# Editing a minibinder against a bacterial rRNA nuclease, one design at a time

The target is the putative pre-16S rRNA nuclease from Gammaproteobacteria.

Target sequence: MPDAPTTSGTCLAFDYGSKRIGVAVGETQLQRARPLEVVQNINGTPDWNAINELLQEWQPTDLIVGWPLTEEGLEQAITPHVGGFIKNLKKRYSIPVHKTDERFSSNAAQDVIREQRQSGQRKRKSDHEDIDMVAAALILESWFSLRE

Starting binder: NFFDFAEFAPNVDPEYRALARIVVGLLEDAMEKLKKKGKLSKKTKRTLGLVRLLFKALRKSAARKYPGREEEAEEKYREAIREVNEVLSRQ

Predicted starting complex, target first:
Amino acid sequence: MPDAPTTSGTCLAFDYGSKRIGVAVGETQLQRARPLEVVQNINGTPDWNAINELLQEWQPTDLIVGWPLTEEGLEQAITPHVGGFIKNLKKRYSIPVHKTDERFSSNAAQDVIREQRQSGQRKRKSDHEDIDMVAAALILESWFSLRE
Amino acid sequence: NFFDFAEFAPNVDPEYRALARIVVGLLEDAMEKLKKKGKLSKKTKRTLGLVRLLFKALRKSAARKYPGREEEAEEKYREAIREVNEVLSRQ
Repeated sequence: MPDAPTTSGTCLAFDYGSKRIGVAVGETQLQRARPLEVVQNINGTPDWNAINELLQEWQPTDLIVGWPLTEEGLEQAITPHVGGFIKNLKKRYSIPVHKTDERFSSNAAQDVIREQRQSGQRKRKSDHEDIDMVAAALILESWFSLRE
Repeated sequence: NFFDFAEFAPNVDPEYRALARIVVGLLEDAMEKLKKKGKLSKKTKRTLGLVRLLFKALRKSAARKYPGREEEAEEKYREAIREVNEVLSRQ
């Protein structure tokens, strides 16, 4: 009897932020996520043209969005905006959209991200974008580990 | 080398496993592109710069959390950085 099939498909993951949305890509069968790019979020409006281009290029089978909660499980100020982003993804596309509770991400990896964001050595816009993309990749890795 | 460092992090502290996998994947992508195209794009060189920073941060975080393993972490970090620098220097 063959082993359970590895679902073949490309996933895109999003780390929604008030100014920028980090994007990562991964293949379900490889269980490997990598940073991809950043989408601008201007005045609370994501660059939907950029997102559409990503979907056209990658043809993902699943979309993953990090769900921000406090350590106590309570919503943060940005959490309702993430909910709105998810609703817009579902409205615009016929692709399953999944939430991944960010509290299940690695604490050590999140500490690394926080430290890099706070460092005075990373003050350029491109430096922030690099970190945002890595954060999105961590979200996707968390999603893969939960579905293992 | 970078594979040894990536294996070190998951074996010592599962909390670094995801980040270590991301770093290894970025290196593999860069090596594949270099082999296929004979040079690295501007975007890929920027990505390798990020890899170096992540290795540095990962080493620092691991040493802070597990102080009894500093020599092991340093050895593996040094080997990984040497390989990244070799890839970048071939441009």

Every structure below, and every stated effect on binding, comes from computer prediction and not from a laboratory measurement.

1. The first edit, A18R, was made on helix 2 of the starting design, which served as the first running best. It was predicted to bind more weakly, so A18 stayed. The original alanine packed against the target's E141. The arginine had no confidently placed position there. Its charge is opposite to that of E141, yet that did not help; a likely reason is that the side chain is too large for a spot that alanine fills.

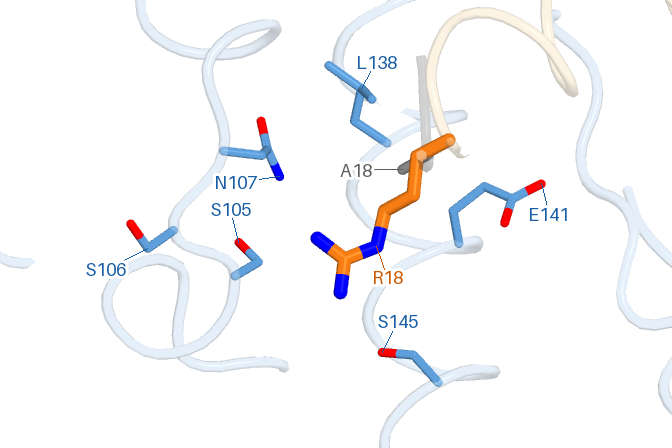
Binder edit A18R, with the old side chain in gray, the new one in orange and target residues S105, S106, N107, L138, E141 and S145 in blue. Each close-up shows one of several predicted models, with close polar atoms joined by dashes; some don't hold up in repeat predictions, and the text doesn't count them.

2. E15Y, near the start of helix 2, scored below the running best and was dropped. In the running best, E15 made a backbone hydrogen bond to the target's S106, while its side chain hydrogen-bonded to the backbone of A108 and packed on that residue. The tyrosine could not be placed with confidence. It is bulky and aromatic, and probably a poor stand-in for a compact, charged side chain here.

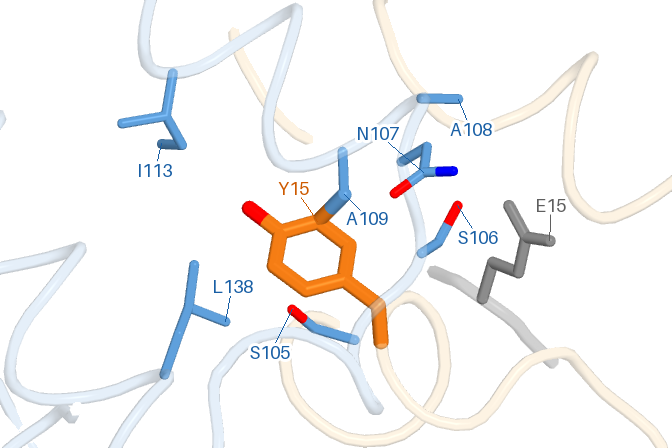
Binder edit E15Y, shown with target residues S105, S106, N107, A108, A109, I113 and L138.

3. E15K changed the same binder residue, this time reversing its charge. It was expected to be a stronger binder than the running best, and K15 was carried forward. The contacts do not explain why: both hydrogen bonds made by E15 were gone, and the lysine only grazed the target's F104, N107 and A108.

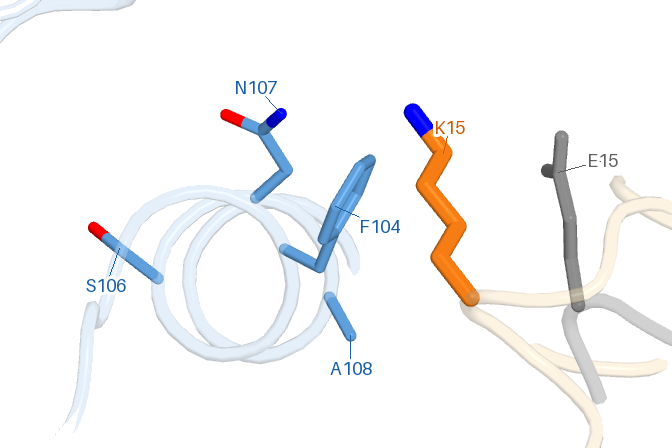
Binder edit E15K, shown with target residues F104, S106, N107 and A108.

4. K15G and S61H were made together, the first on helix 2 and the second on helix 3. The pair scored above the running best, and both edits were kept. G15 touched the target only lightly, at A109 and L138. S61 had made no steady contact, whereas H61 packed on V112. Elsewhere, the binder's D13 gained packing on A108 and its L50 lost packing on V134. The new histidine contact may have helped, but the two edits were never separated.

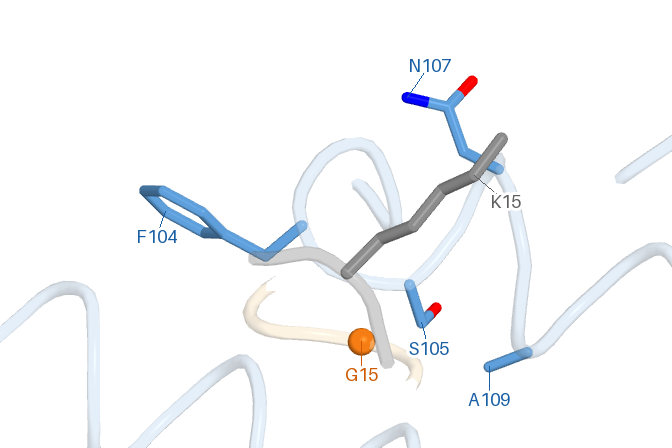
Binder edit K15G, shown with target residues F104, S105, N107 and A109.

5. A9L + L58M joined an edit on helix 1 to one on helix 3. The predicted effect was positive, and both became part of the running best. Neither A9 nor L9 reached the target steadily. L58 had made no steady contact either, but M58 packed on the target's V112, a natural match between two nonpolar side chains. G15 now formed a backbone-to-backbone hydrogen bond with A109, and H61 hydrogen-bonded to D111, while D13 lost its packing on A108. Packing by M58 is a plausible contributor, though A9L came with it.

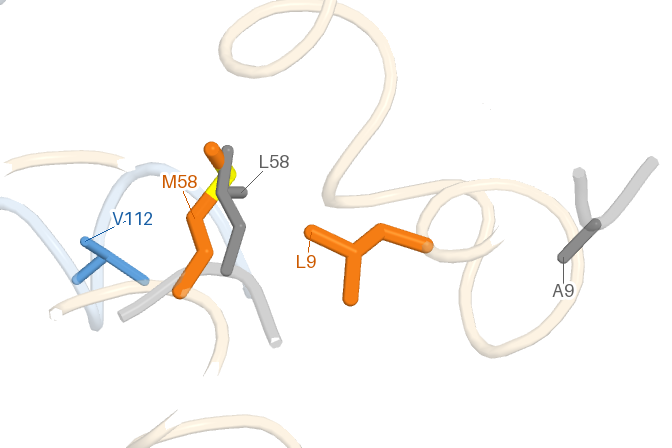
Binder edits A9L and L58M, shown with target residue V112.

6. R21N + G25D changed two positions on helix 2. The design came out about level with the running best, and neither edit was carried forward. R21 had formed a salt bridge with the target's E141. N21 instead packed on R32 and made a backbone hydrogen bond to it, and D25 formed a salt bridge with R32, which G25 had only brushed. The binder's I22 lost its packing on E141. One charge pair was in effect exchanged for another, which may be why little changed overall.

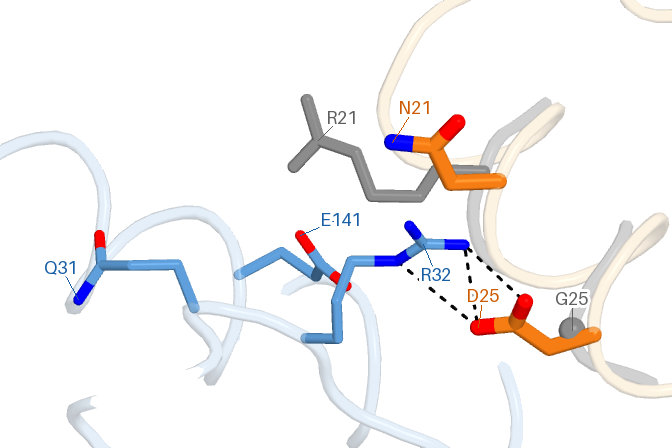
Binder edits R21N and G25D, shown with target residues Q31, R32 and E141.

7. L19F + R21A, again on helix 2, was predicted to bind more weakly than the running best, which stayed as it was. L19 packed on the target's A109 and V112; F19 kept both and added I113, V134 and L138. A21, however, only skimmed R32 and E141, so the salt bridge to E141 was lost. G15 also lost its hydrogen bond with A109, and the binder's R46 lost its contacts with S126. Losing a charge pair may have outweighed the added aromatic packing, but the pair of edits leaves that open.

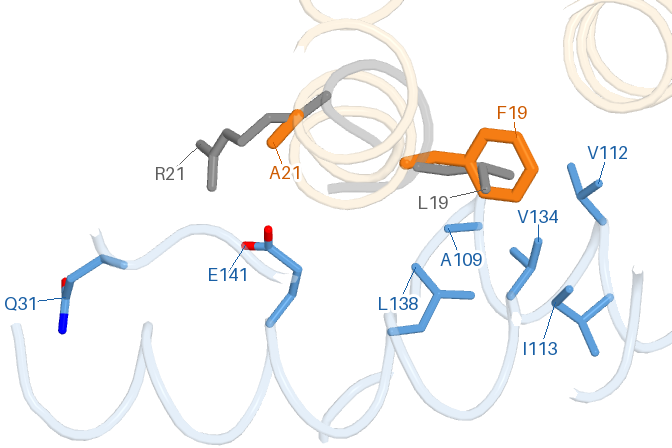
Binder edits L19F and R21A, shown with target residues Q31, A109, V112, I113, V134, L138 and E141.

8. D13E + R46Q combined an edit in the loop before helix 2 with one on helix 3. It scored far below the running best and was set aside. R46 had formed salt bridges with the target's E129 and D130, packed on S126 and hydrogen-bonded to its backbone; Q46 held none of these steadily. D13 had only grazed A108, and E13 made no steady contact. The whole binder also shifted, with Y16 and P14 finding new contacts at N107 and F104. Glutamine is neutral and cannot replace arginine's charge pairs, a likely part of the loss.

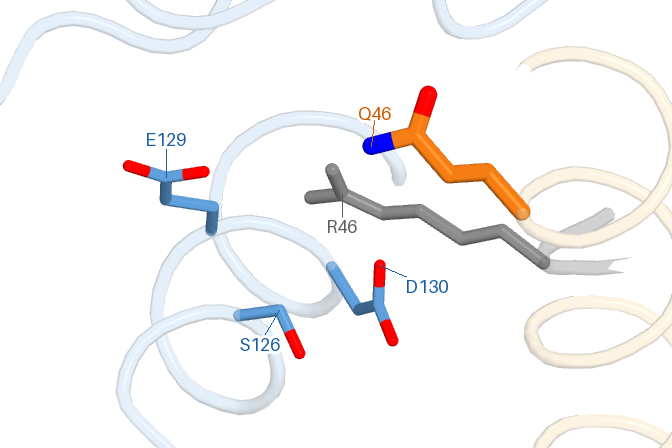
Binder edit R46Q, shown with target residues S126, E129 and D130.

9. H61D + R64H, both on helix 3, had a negative predicted effect, and the running best was unchanged. H61 had packed on the target's A108, D111 and V112 and hydrogen-bonded to D111, while R64 had paired with E115. Neither D61 nor H64 made a steady contact. M58 also lost V112, and G15 lost its bond with A109, though D13 gained a hydrogen bond to S106. An aspartate facing the target's D111 puts like charges together, a probable handicap.

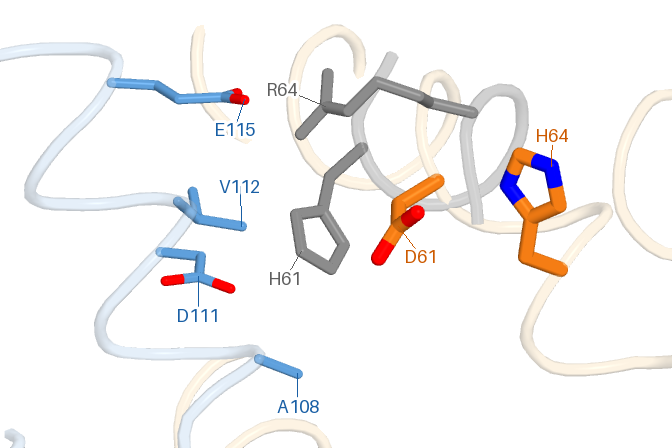
Binder edits H61D and R64H, shown with target residues A108, D111, V112 and E115.

10. D13K + L54Y was predicted to be badly damaging, and both edits were dropped. D13 sits in the loop and had only skimmed A108; L54, on helix 3, had packed on the target's V134. Neither new side chain could be placed with confidence. Tyrosine is larger and more polar than leucine, which may not suit the nonpolar spot by V134, but the reversed charge at position 13 could equally be involved.

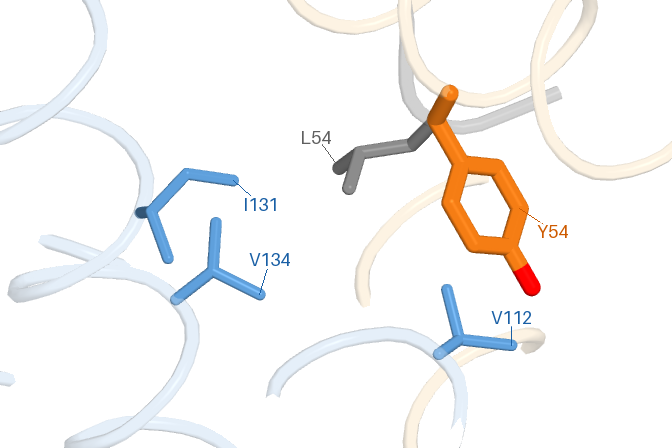
Binder edit L54Y, laid onto the earlier design's pose, with target residues V112, I131 and V134.

11. L19A + R46E was expected to be a far weaker binder than the running best and went no further. L19 had packed on A109 and V112, and R46 had held S126, E129 and D130. Neither replacement had a reliable position. Glutamate at 46 would bring negative charge towards two acidic target residues, and that probably counted against it; trimming L19 to alanine also removes nonpolar surface.

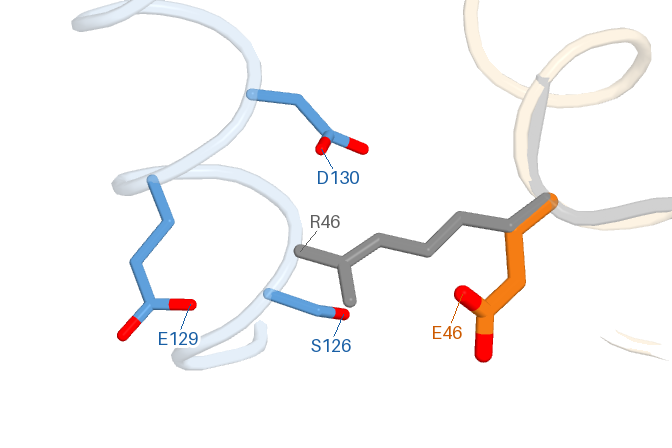
Binder edit R46E, laid onto the earlier design's pose, with target residues S126, E129 and D130.

12. Y16F + L50V altered helix 2 and helix 3, and the result scored far below the running best. Neither edit was kept. F16 still packed on the target's A108 and added V112. V50 kept D130 but lost V134, as might be expected of a shorter side chain. G15, R46 and M58 each lost a contact as well. These changes seem modest beside so large a predicted drop, so the cause remains uncertain.

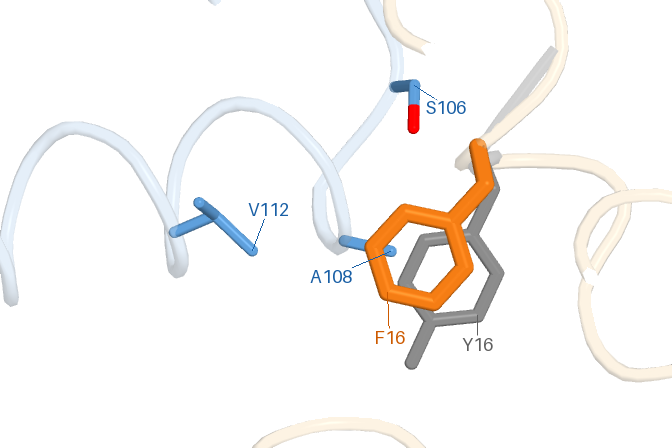
Binder edit Y16F, shown with target residues S106, A108 and V112.

13. L27Y + E70R placed one edit on helix 2 and the other on helix 4. The pair was predicted to be advantageous, and both edits were carried forward. Neither position touched the target steadily before or after, and the only listed change was that the binder's L53 lost its packing on Q116. The contacts therefore give no reason for the gain.

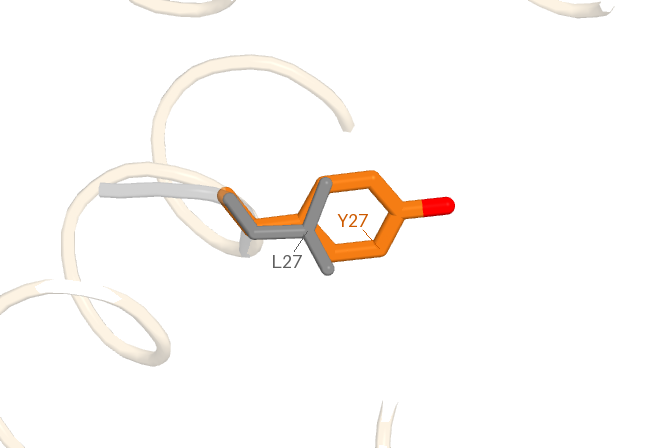
Binder edit L27Y, with no target residue close enough to be drawn.

14. L19R + A57K put a positive charge at each of two contact positions, on helices 2 and 3. The design was predicted to bind far more weakly, and the running best kept L19 and A57. L19 had packed on the target's A109, V112 and L138, and A57 on Q116. Neither new side chain settled into a confident position. A charged arginine is a poor match for the largely nonpolar surroundings of L19, which probably contributed.

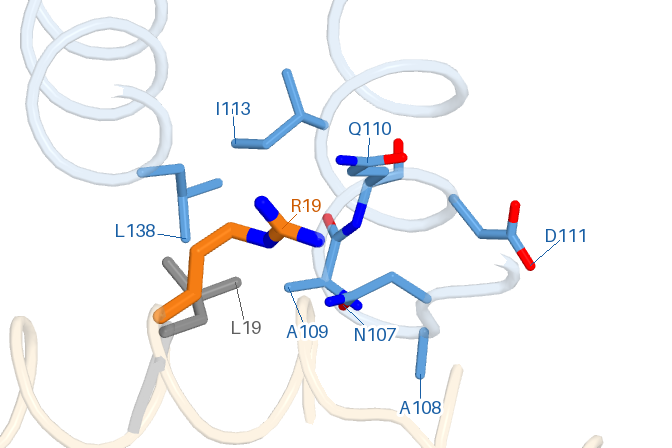
Binder edit L19R, laid onto the earlier design's pose, with target residues N107, A108, A109, Q110, D111, I113 and L138.

15. R21E + L26M, both on helix 2, scored below the running best and was not adopted. R21 had paired with the target's E141 and hydrogen-bonded to the backbone of Q31; E21 instead set a negative charge close to E141, which likely repels it. M26 kept the packing on P35 and added V134. Among other shifts, L53 and L54 gained contacts, but the binder's E28 lost its salt bridge with R32 and G15 its bond with A109.

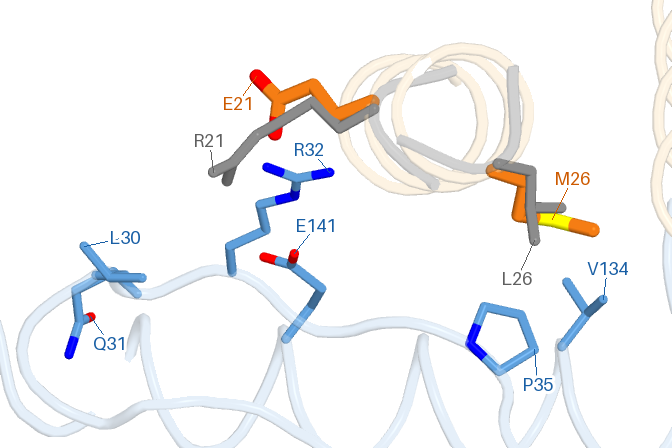
Binder edits R21E and L26M, shown with target residues L30, Q31, R32, P35, V134 and E141.

16. L19F + L54F swapped two leucines for phenylalanines, on helices 2 and 3. The design was expected to be a much weaker binder, and the leucines stayed. On paper the packing grew: F19 touched A109, V112, I113 and V134, though not L138, and F54 touched V112, I113, I131 and V134. Yet G15, E28 and R46 each lost a polar contact. Perhaps the larger rings disturbed the fit around them.

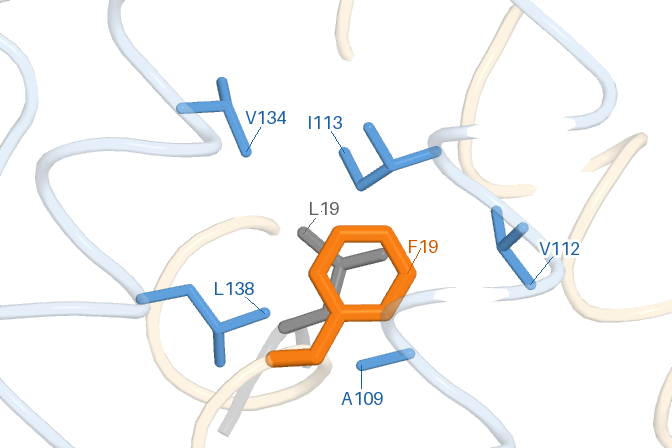
Binder edit L19F, shown with target residues A109, V112, I113, V134 and L138.

17. D13N, tested alone in the loop, was predicted to be damaging, so D13 remained. Both side chains only grazed the target's A108. The one listed loss was elsewhere, in the salt bridge between the binder's E28 and the target's R32. The edit removes a negative charge, but the contacts do not show why that should matter.

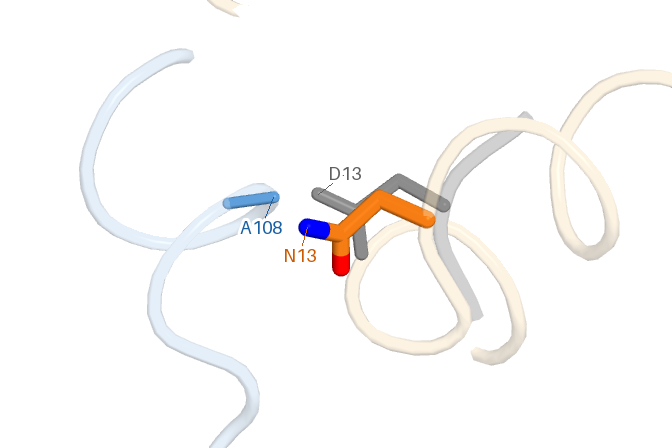
Binder edit D13N, shown with target residue A108.

18. R21L + R46Q removed a positive charge from helix 2 and another from helix 3. It was predicted to bind more weakly than the running best, and neither edit was kept. R21 lost its salt bridge with E141 and its hydrogen bond to the backbone of Q31; R46 lost its links to S126, E129 and D130. Neither replacement made a steady contact. Losing charge pairs with three acidic target residues is the likeliest reason.

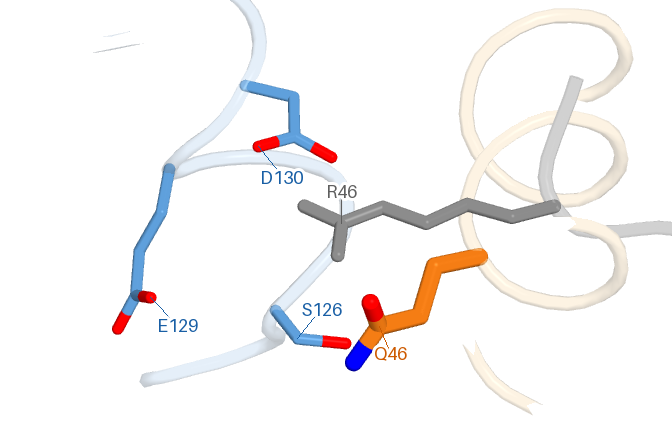
Binder edit R46Q, shown with target residues S126, E129 and D130.

The overall best was therefore the design from paragraph 13. It differs from the start by A9L, E15G, L27Y, L58M, S61H and E70R, and is predicted to bind far more tightly.

Final binder: NFFDFAEFLPNVDPGYRALARIVVGLYEDAMEKLKKKGKLSKKTKRTLGLVRLLFKAMRKHAARKYPGRREEAEEKYREAIREVNEVLSRQ

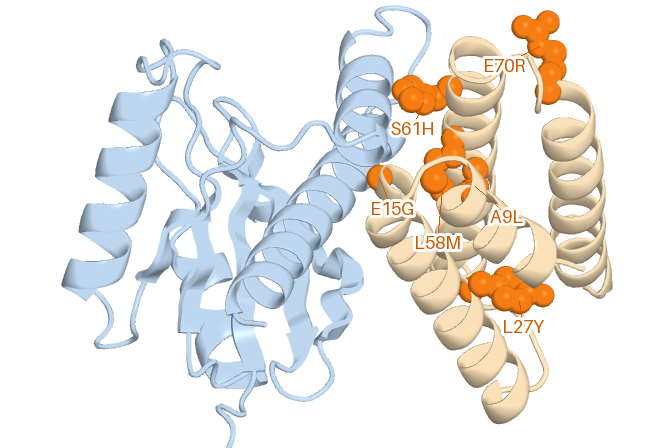
The whole final complex, with the target in pale blue, the binder in pale orange and the side chains that differ from the start as orange spheres.

What does this target want from a binder? The predictions favor a nonpolar core flanked by positive charges. Leucine suits position 19, beside the target's A109, V112 and L138: alanine, arginine and phenylalanine all fared worse there, though always alongside another edit. Leucines 50 and 54 pack by V134, and their replacements also did worse in pairs. Position 18 favors something small, since arginine alone was damaging.

Arginine is favored at 46, facing E129 and D130, and at 21, facing E141. Every design that changed R46 lost ground, as did most that changed R21; R21N with G25D merely held level. R64, opposite E115, fits the same pattern, on thinner evidence. Near these acidic target residues, the predictions advise against negative charge and against giving up a positive one.

At 58 and 61, methionine and histidine by V112 and D111 came in with improvements, but never alone. At 15, lysine improved on glutamate, glycine came in with a further gain, and tyrosine did worse. Aspartate is best kept at 13, for reasons the contacts leave unclear. The gains that came with L27Y and E70R are likewise unexplained. Finally, more contacts did not guarantee a better prediction: phenylalanine at 19 showed that twice.